# Nanobody changes at the CysO-cysteine peptidase interface

The target is CysO-cysteine peptidase from Actinomycetota: MLRIDRSIYDQIVAHARRDHPDEACGVVAGPEGSDRPERFVEMINAERSPTFYRFDSLEQLKVWREMDDNDEEPVVIYHSHTATEAYPSRTDISYASEPGAHYVLVSTRDSDTVEFRSYRIVDGEVTEEPVQVTGGDRGGQ

The starting nanobody, numbered sequentially rather than by an antibody scheme: EVQLVESGGGVVQPGGSLRLSCVASRIDISLYPMAWYRQTPGNQRDWLATIFVNGVLYYADSVKGRFTVSRDNAKNTVYLQMNSLRPEDTALYYCRDGEYGYWGQGTLVTVSS

Predicted starting complex, target first:
Amino acid sequence: MLRIDRSIYDQIVAHARRDHPDEACGVVAGPEGSDRPERFVEMINAERSPTFYRFDSLEQLKVWREMDDNDEEPVVIYHSHTATEAYPSRTDISYASEPGAHYVLVSTRDSDTVEFRSYRIVDGEVTEEPVQVTGGDRGGQ
Amino acid sequence: EVQLVESGGGVVQPGGSLRLSCVASRIDISLYPMAWYRQTPGNQRDWLATIFVNGVLYYADSVKGRFTVSRDNAKNTVYLQMNSLRPEDTALYYCRDGEYGYWGQGTLVTVSS
């Protein structure tokens, strides 16, 4: 299960929508071993395309070093799809190198619908997991 | 292994047109997005156009209005119709499948007077 604060959930969705039709990508850092996404880090898609994403190599090095310096790890690795469902492509699966991370996809194919899904990707095997959005104002319903 | 073979490149004068083809094998292009890129010497490959299965089309600003991507699923072939060609369109043109990320070998387009 992915437990994620409303504020971080909203930032991921906003980034995906802002960069449409380019794929958006980034990381949410959290304390090592906590499984708690705490620090949202928007990143550059070096592909600059609606079909694929790739972290900029210099930015990725910097961001991973900052996490190491802060005793953090990548708890969430996210990217967006612009015209297809929120499910990882075979390319996405082949490049997944963080088996402990939650791989989040947001699809921006429908501007009226939030399609936000989370996966575990371990040794090329994909398993969808539930998403629980925590915190924030739920309203007086 | 997926195999993509581009063809249709050549030498053309400014303002001219070319149609590139990308014949795919060992992948059914009717099931996956297909994209065109180009590369000039000393530079990375630049994305140009993508055609999605559901008919959605995206174009880079540099080619929008001049280039048209299309597909013929019966021939397992993707096309790039290039109109109003300019000297800066001179490049090696590649197709790429949107699922596995394989590249073709490329076809050269030269635009010169």

All structures and outcomes are computed rather than measured, with each effect drawn from a comparison of predicted interfaces.

## CDR1 and CDR2 at the edge of the site

The first mutant, Y32D/V53S, is favored by the calculation over the starting design. Neither binder position, 32 in CDR1 or 53 in CDR2, touches the target steadily before or after, so direct contacts do not explain the gain. Elsewhere, binder Y58 gives up a hydrogen bond to target H20 and settles against T82, while the backbone of binder G101 bonds to target T91. This mutant becomes the template, the design on which further changes are made.

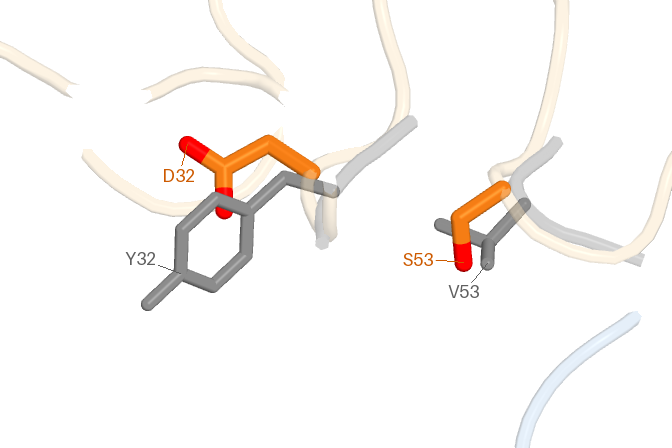
Y32D/V53S, with no target residue near enough to draw; in the close-ups, old side chains are gray, new ones orange and target residues blue. Only one of the repeated predictions is pictured each time, with dashes for its possible hydrogen bonds; the text counts only contacts that most of the models share.

## Aromatic side chains and their CDR3 partners

Y58H/Y100V is strongly disfavored. In the template, Y58 of CDR2 lies against target P21, P50 and T82 and hydrogen-bonds to the T82 backbone. Y100 of CDR3 rests on target R90, with its backbone bonded to T91. Both replacements are smaller, and the mutant has no reliable predicted binding mode in which to examine them.

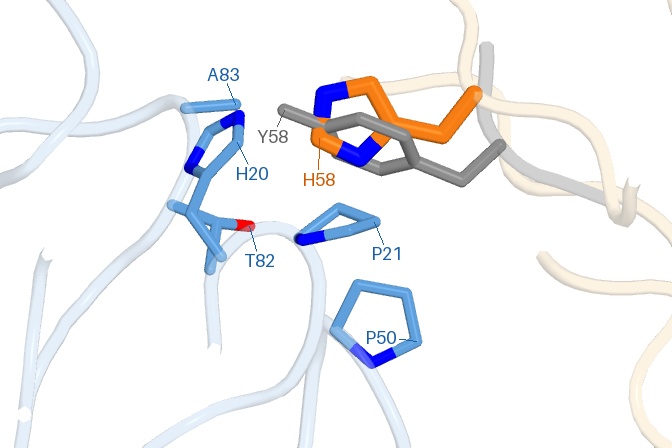
Y58H beside target H20, P21, P50, T82 and A83.

The calculation also strongly disfavors F52M/R96K. Binder F52 in CDR2 covers target A83 and T84, while R96 in CDR3 forms a salt bridge with target E47 and leans on the target's own F52. Methionine keeps the hydrophobicity and lysine the charge, but both lack the flat groups they replace. The complex can no longer be placed with confidence, and either change could be responsible.

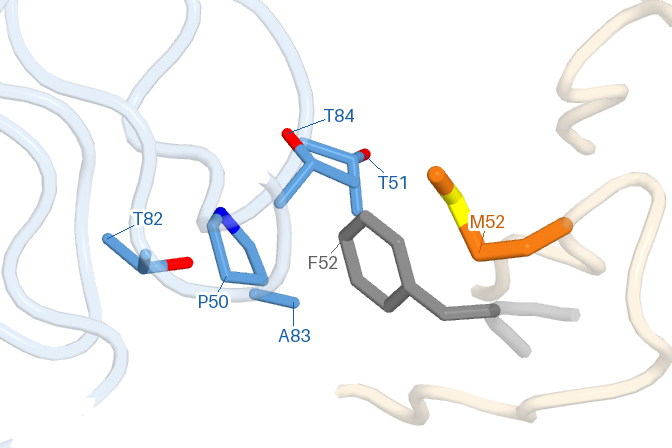
F52M with target P50, T51, T82, A83 and T84.

Y58H alone is strongly disfavored as well, again leaving the binding mode uncertain. This change is therefore enough to upset the present template without Y100V. Histidine may be too small to reproduce tyrosine's packing across target P21, P50 and T82 in this setting.

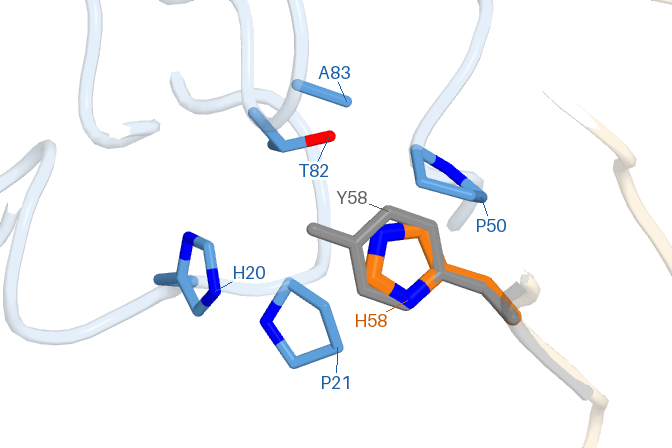
The single change Y58H near target H20, P21, P50, T82 and A83.

F52M/G98H fares much worse than the template in the calculation. It removes the binder ring over target A83 and T84 and adds a bulky side chain in CDR3, where G98 only grazes target T51, F52 and T91. No dependable complex emerges, and the effects of the two changes cannot be separated.

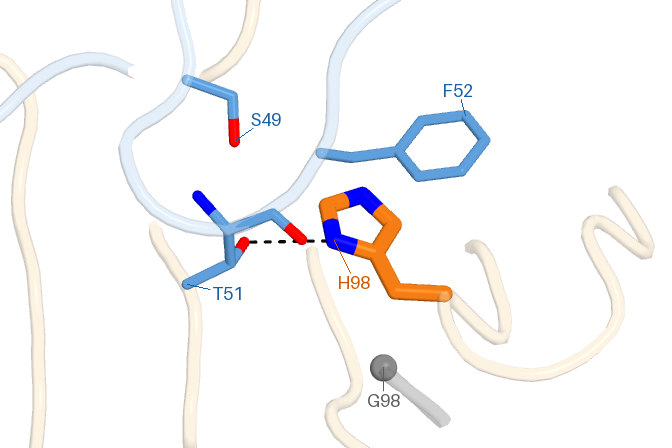
G98H next to target S49, T51 and F52.

## CDR2 opposite target P50 and T51

T50V is strongly favored by the calculation. Binder T50 in CDR2 touches and hydrogen-bonds to target T51, whereas V50 packs against target P50. Valine is about the size of threonine, with a methyl in place of the hydroxyl, and a nonpolar surface plausibly suits the proline ring well enough to outweigh the lost bond.

The neighbors shift too. Binder W47, in the framework, leaves target S49, reaches P21 and bonds to D22, and binder F52 gains contact with target T51. Binder Y58 lets go of target P50, and binder E99 of target S89. T50V joins Y32D/V53S in the template.

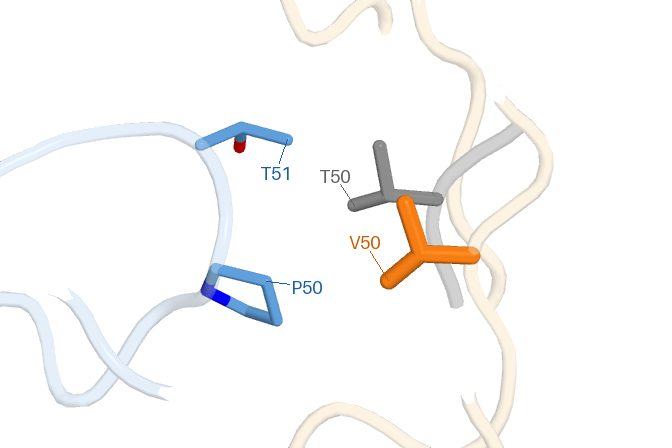
T50V facing target P50 and T51.

## The CDR loops along the flank of the site

I29L is neither favored nor disfavored. This CDR1 position has no steady contact with the target as either isoleucine or leucine, consistent with a neutral exchange of similar side chains. The template keeps I29.

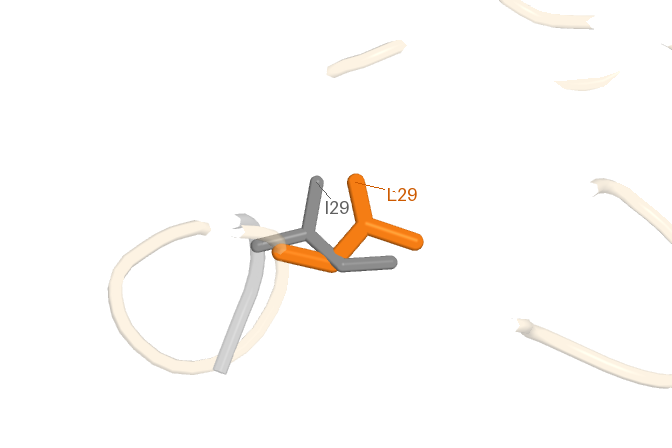
I29L, with no target residue close enough to be shown.

For N54M/D97I, the calculation is strongly unfavorable. Binder N54 in CDR2 hydrogen-bonds to the backbone of target A83, a role that methionine is poorly equipped to fill. D97 in CDR3 merely brushes target F52, though it might help shape its own loop. With both replaced and no trustworthy arrangement of the complex, the cause stays open.

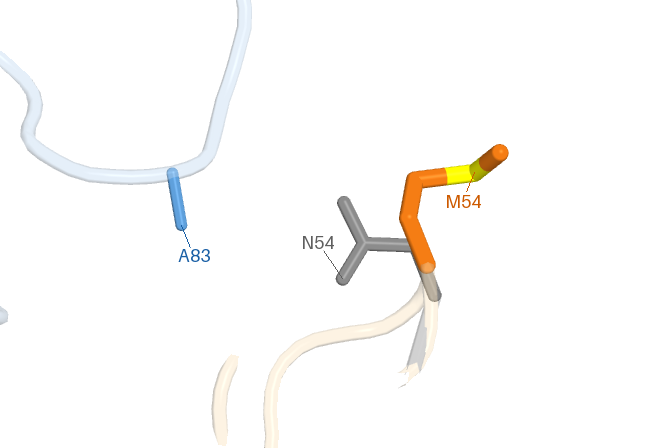
N54M beside target A83.

G98H on its own is strongly disfavored. Binder G98 makes only glancing contact with target T51 and F52, yet histidine here leaves no convincing binding mode. The loop probably needs either the space that glycine leaves or the backbone angles it allows. A residue with little contact is not necessarily free to vary.

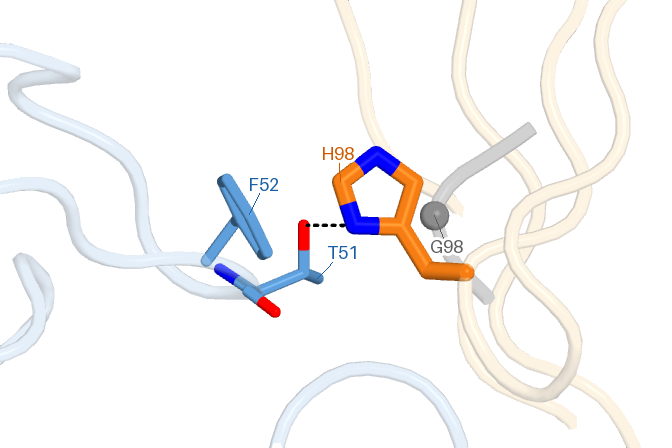
G98H near target T51 and F52.

The calculation disfavors N54V/Y100W, though less severely. Binder V54 loses the bond to the target A83 backbone and hardly reaches that residue. W100 still lies against target R90 but lacks the hydrogen bond that Y100 makes to it in this template. Either lost polar contact could account for the decline.

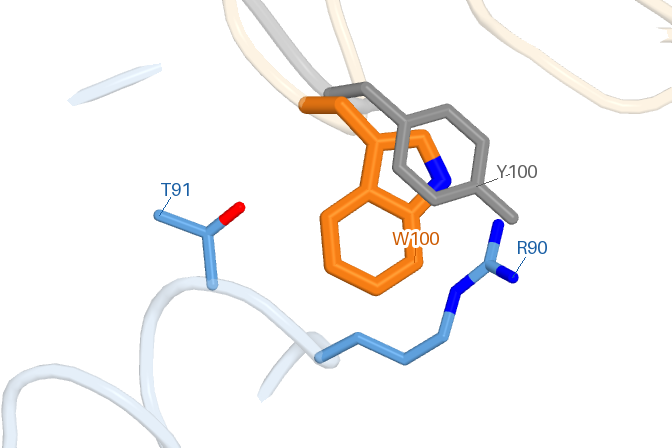
Y100W with target R90 and T91.

## CDR3 opposite target E47 and F52

R96M is strongly disfavored, and the nanobody no longer finds a well-defined position on the target. Methionine offers a long side chain that could in principle pack against target F52, but it cannot form the salt bridge to E47. This single change suggests that the charged end of arginine is an important anchor.

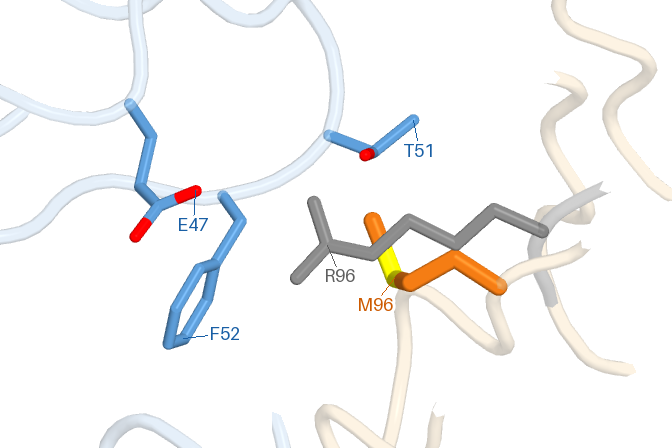
R96M among target E47, T51 and F52.

R96M/G101M also falls far below the template in the calculation. Here a complex is modelled, with binder M96 just skimming target T51. M101 in CDR3 packs against target E47 and F52, where the glycine only grazed F52. The new packing appears to be a poor substitute for the salt bridge.

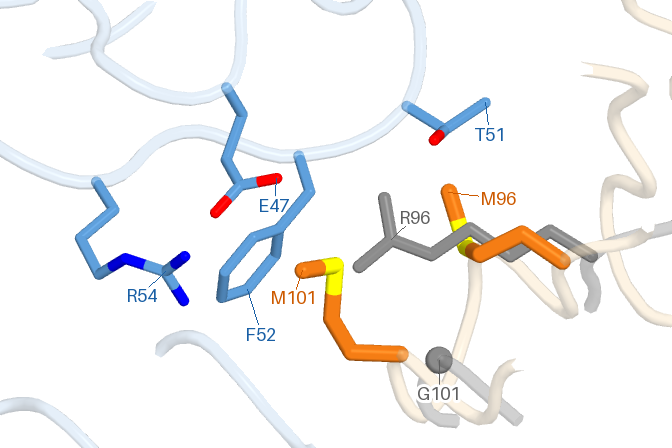
R96M/G101M with target E47, T51, F52 and R54.

R96Y/G98N is likewise strongly disfavored and yields no reliable complex. Tyrosine could offer a ring to target F52 but has no positive charge for E47, and asparagine adds bulk at binder position 98 beside target T51 and F52. Both positions have already proved sensitive to single changes, so both may contribute.

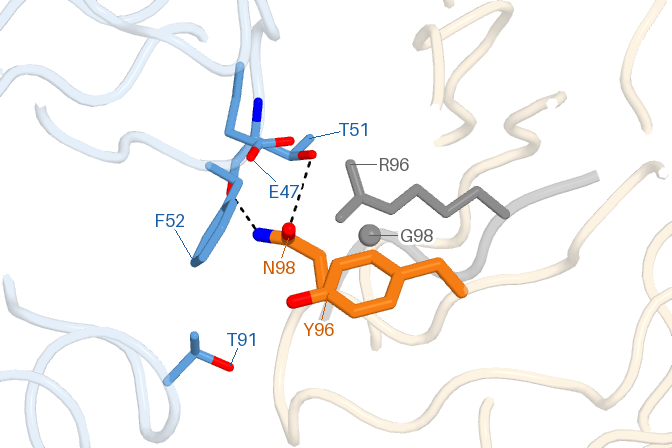
R96Y/G98N near target E47, T51, F52 and T91.

## The patches around target T82 and R90

Y58H/Y100V, now made on the template containing V50, is favored by the calculation. Binder Y58 here packs against target H20, P21 and T82 and bonds to H20 and the T82 backbone. H58 gives up H20, keeps the other contacts and adds a hydrogen bond to the T82 side chain.

In CDR3, V100 loses tyrosine's packing and bond with target R90, touching it, F52 and T91 only lightly. Other binder residues take up R90: D32 forms a salt bridge with it and E99 packs against it. The backbone of binder G98 also bonds to target T51.

The same pair was strongly disfavored earlier, and the two templates differ only by T50V. One plausible reading is that V50 now covers target P50, relieving position 58 of a job better suited to tyrosine. Neither change is tested alone in this background, so they share the credit, and both enter the template.

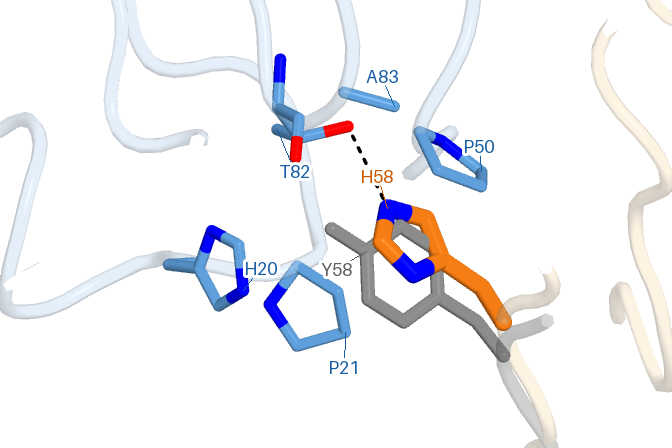
Y58H on the V50 template, with target H20, P21, P50, T82 and A83.

H58F/E99Q is disfavored. Binder F58 spreads across target H20, P21, P50, T82 and A83 but cannot make histidine's hydrogen bonds to T82. In CDR3, Q99 keeps some bonding to target T91, while losing the packing on R90 and glutamate's bonds to the R90 and T91 backbone. The bond from binder G98 to target T51 also disappears. Broader packing does not seem to repay these losses, though neither change can be singled out.

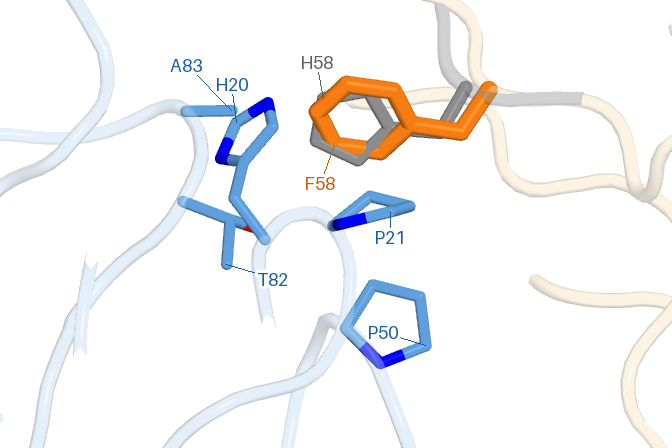
H58F against target H20, P21, P50, T82 and A83.

The calculation strongly disfavors R96N/G98L and gives it no credible binding mode. Asparagine is short and neutral, so it cannot replace the salt bridge from binder R96 to target E47. Leucine may crowd the spot where the G98 backbone bonds to target T51. The result agrees with the earlier changes at both positions.

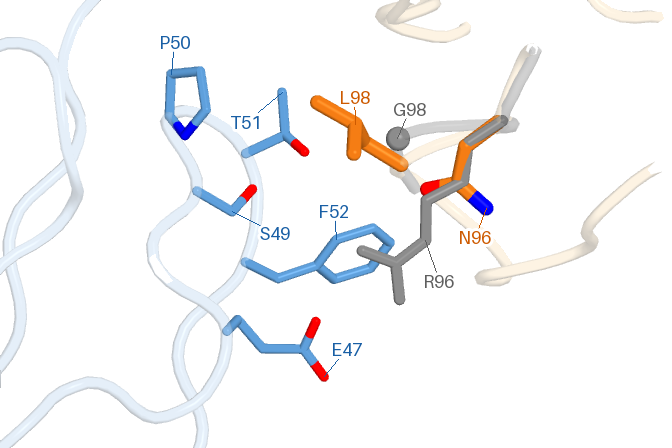
R96N/G98L laid onto the template's pose, with target E47, S49, P50, T51 and F52.

H58K is strongly disfavored by the calculation. Lysine still touches target T82, bonds to its backbone and adds a bond to H20, but loses the P21 packing and the bond to the T82 side chain. Binder V50 also comes away from target P50, while binder E99 gains a bond to target S89. A flexible, charged chain seems to support this proline-lined patch less well than a ring.

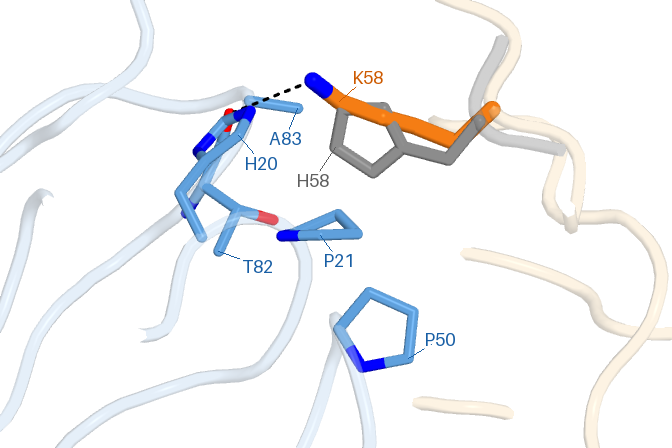
H58K beside target H20, P21, P50, T82 and A83.

D97L/V100S comes out strongly disfavored, with no confidently placed complex. Binder D97 only skims target F52, and V100 sits lightly by target F52, R90 and T91, so direct contacts explain little. A disturbed CDR3 shape is possible. Both mutants that make position 97 hydrophobic fare badly, but each carries a second change.

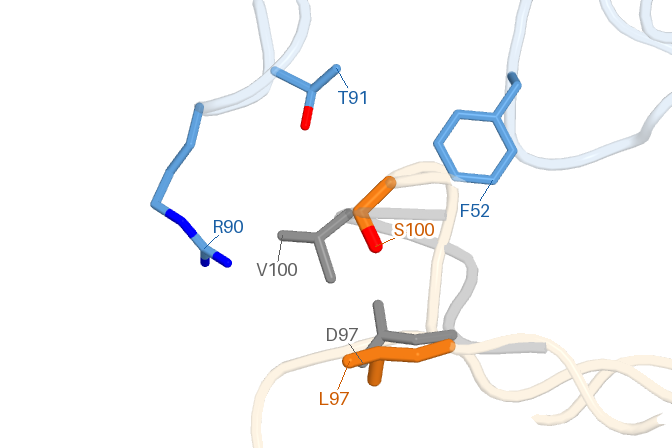
D97L/V100S overlaid on the template's pose, near target F52, R90 and T91.

## What the predictions favor against this target

The best design overall carries Y32D/T50V/V53S/Y58H/Y100V. It is strongly favored over the start, and its interface is predicted with confidence.

Its sequence is: EVQLVESGGGVVQPGGSLRLSCVASRIDISLDPMAWYRQTPGNQRDWLAVIFSNGVLHYADSVKGRFTVSRDNAKNTVYLQMNSLRPEDTALYYCRDGEVGYWGQGTLVTVSS

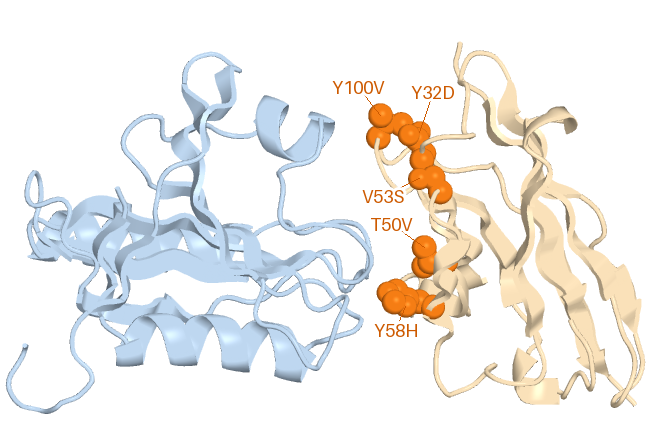
The whole final complex, with the target pale blue, the binder pale orange and side chains that differ from the start as orange spheres.

Around target P21, P50 and T82, the predictions favor a small nonpolar valine at binder position 50, next to W47, and a ring that can hydrogen-bond at 58. Tyrosine serves at 58 with either T50 or V50, while histidine is favored only in the company of V50 and V100. Lysine is a poor fit.

Opposite target E47, T51 and F52, they favor arginine at binder 96 for its salt bridge and packing, and glycine at 98. Every mutant that replaces either is strongly disfavored.

At target R90 and T91, the preferred arrangement has acidic binder residues, D32 for a salt bridge and E99 for hydrogen bonds, with valine at 100. By target A83, it has the ring of binder F52, packing from V56 and a backbone-directed bond from N54. The evidence for positions 32, 52, 54, 99 and 100 comes only from paired changes, as does the case for keeping D97. Framework Q44 and D46 engage target R48, and binder P33 rests on target T51, but these positions are untested.

The predictions argue against removing the charge that faces target E47, adding bulk at binder 98, or trading the hydrogen bonds at target T82 and R90 for more packing. They also favor revisiting a rejected change once a neighboring residue has been altered.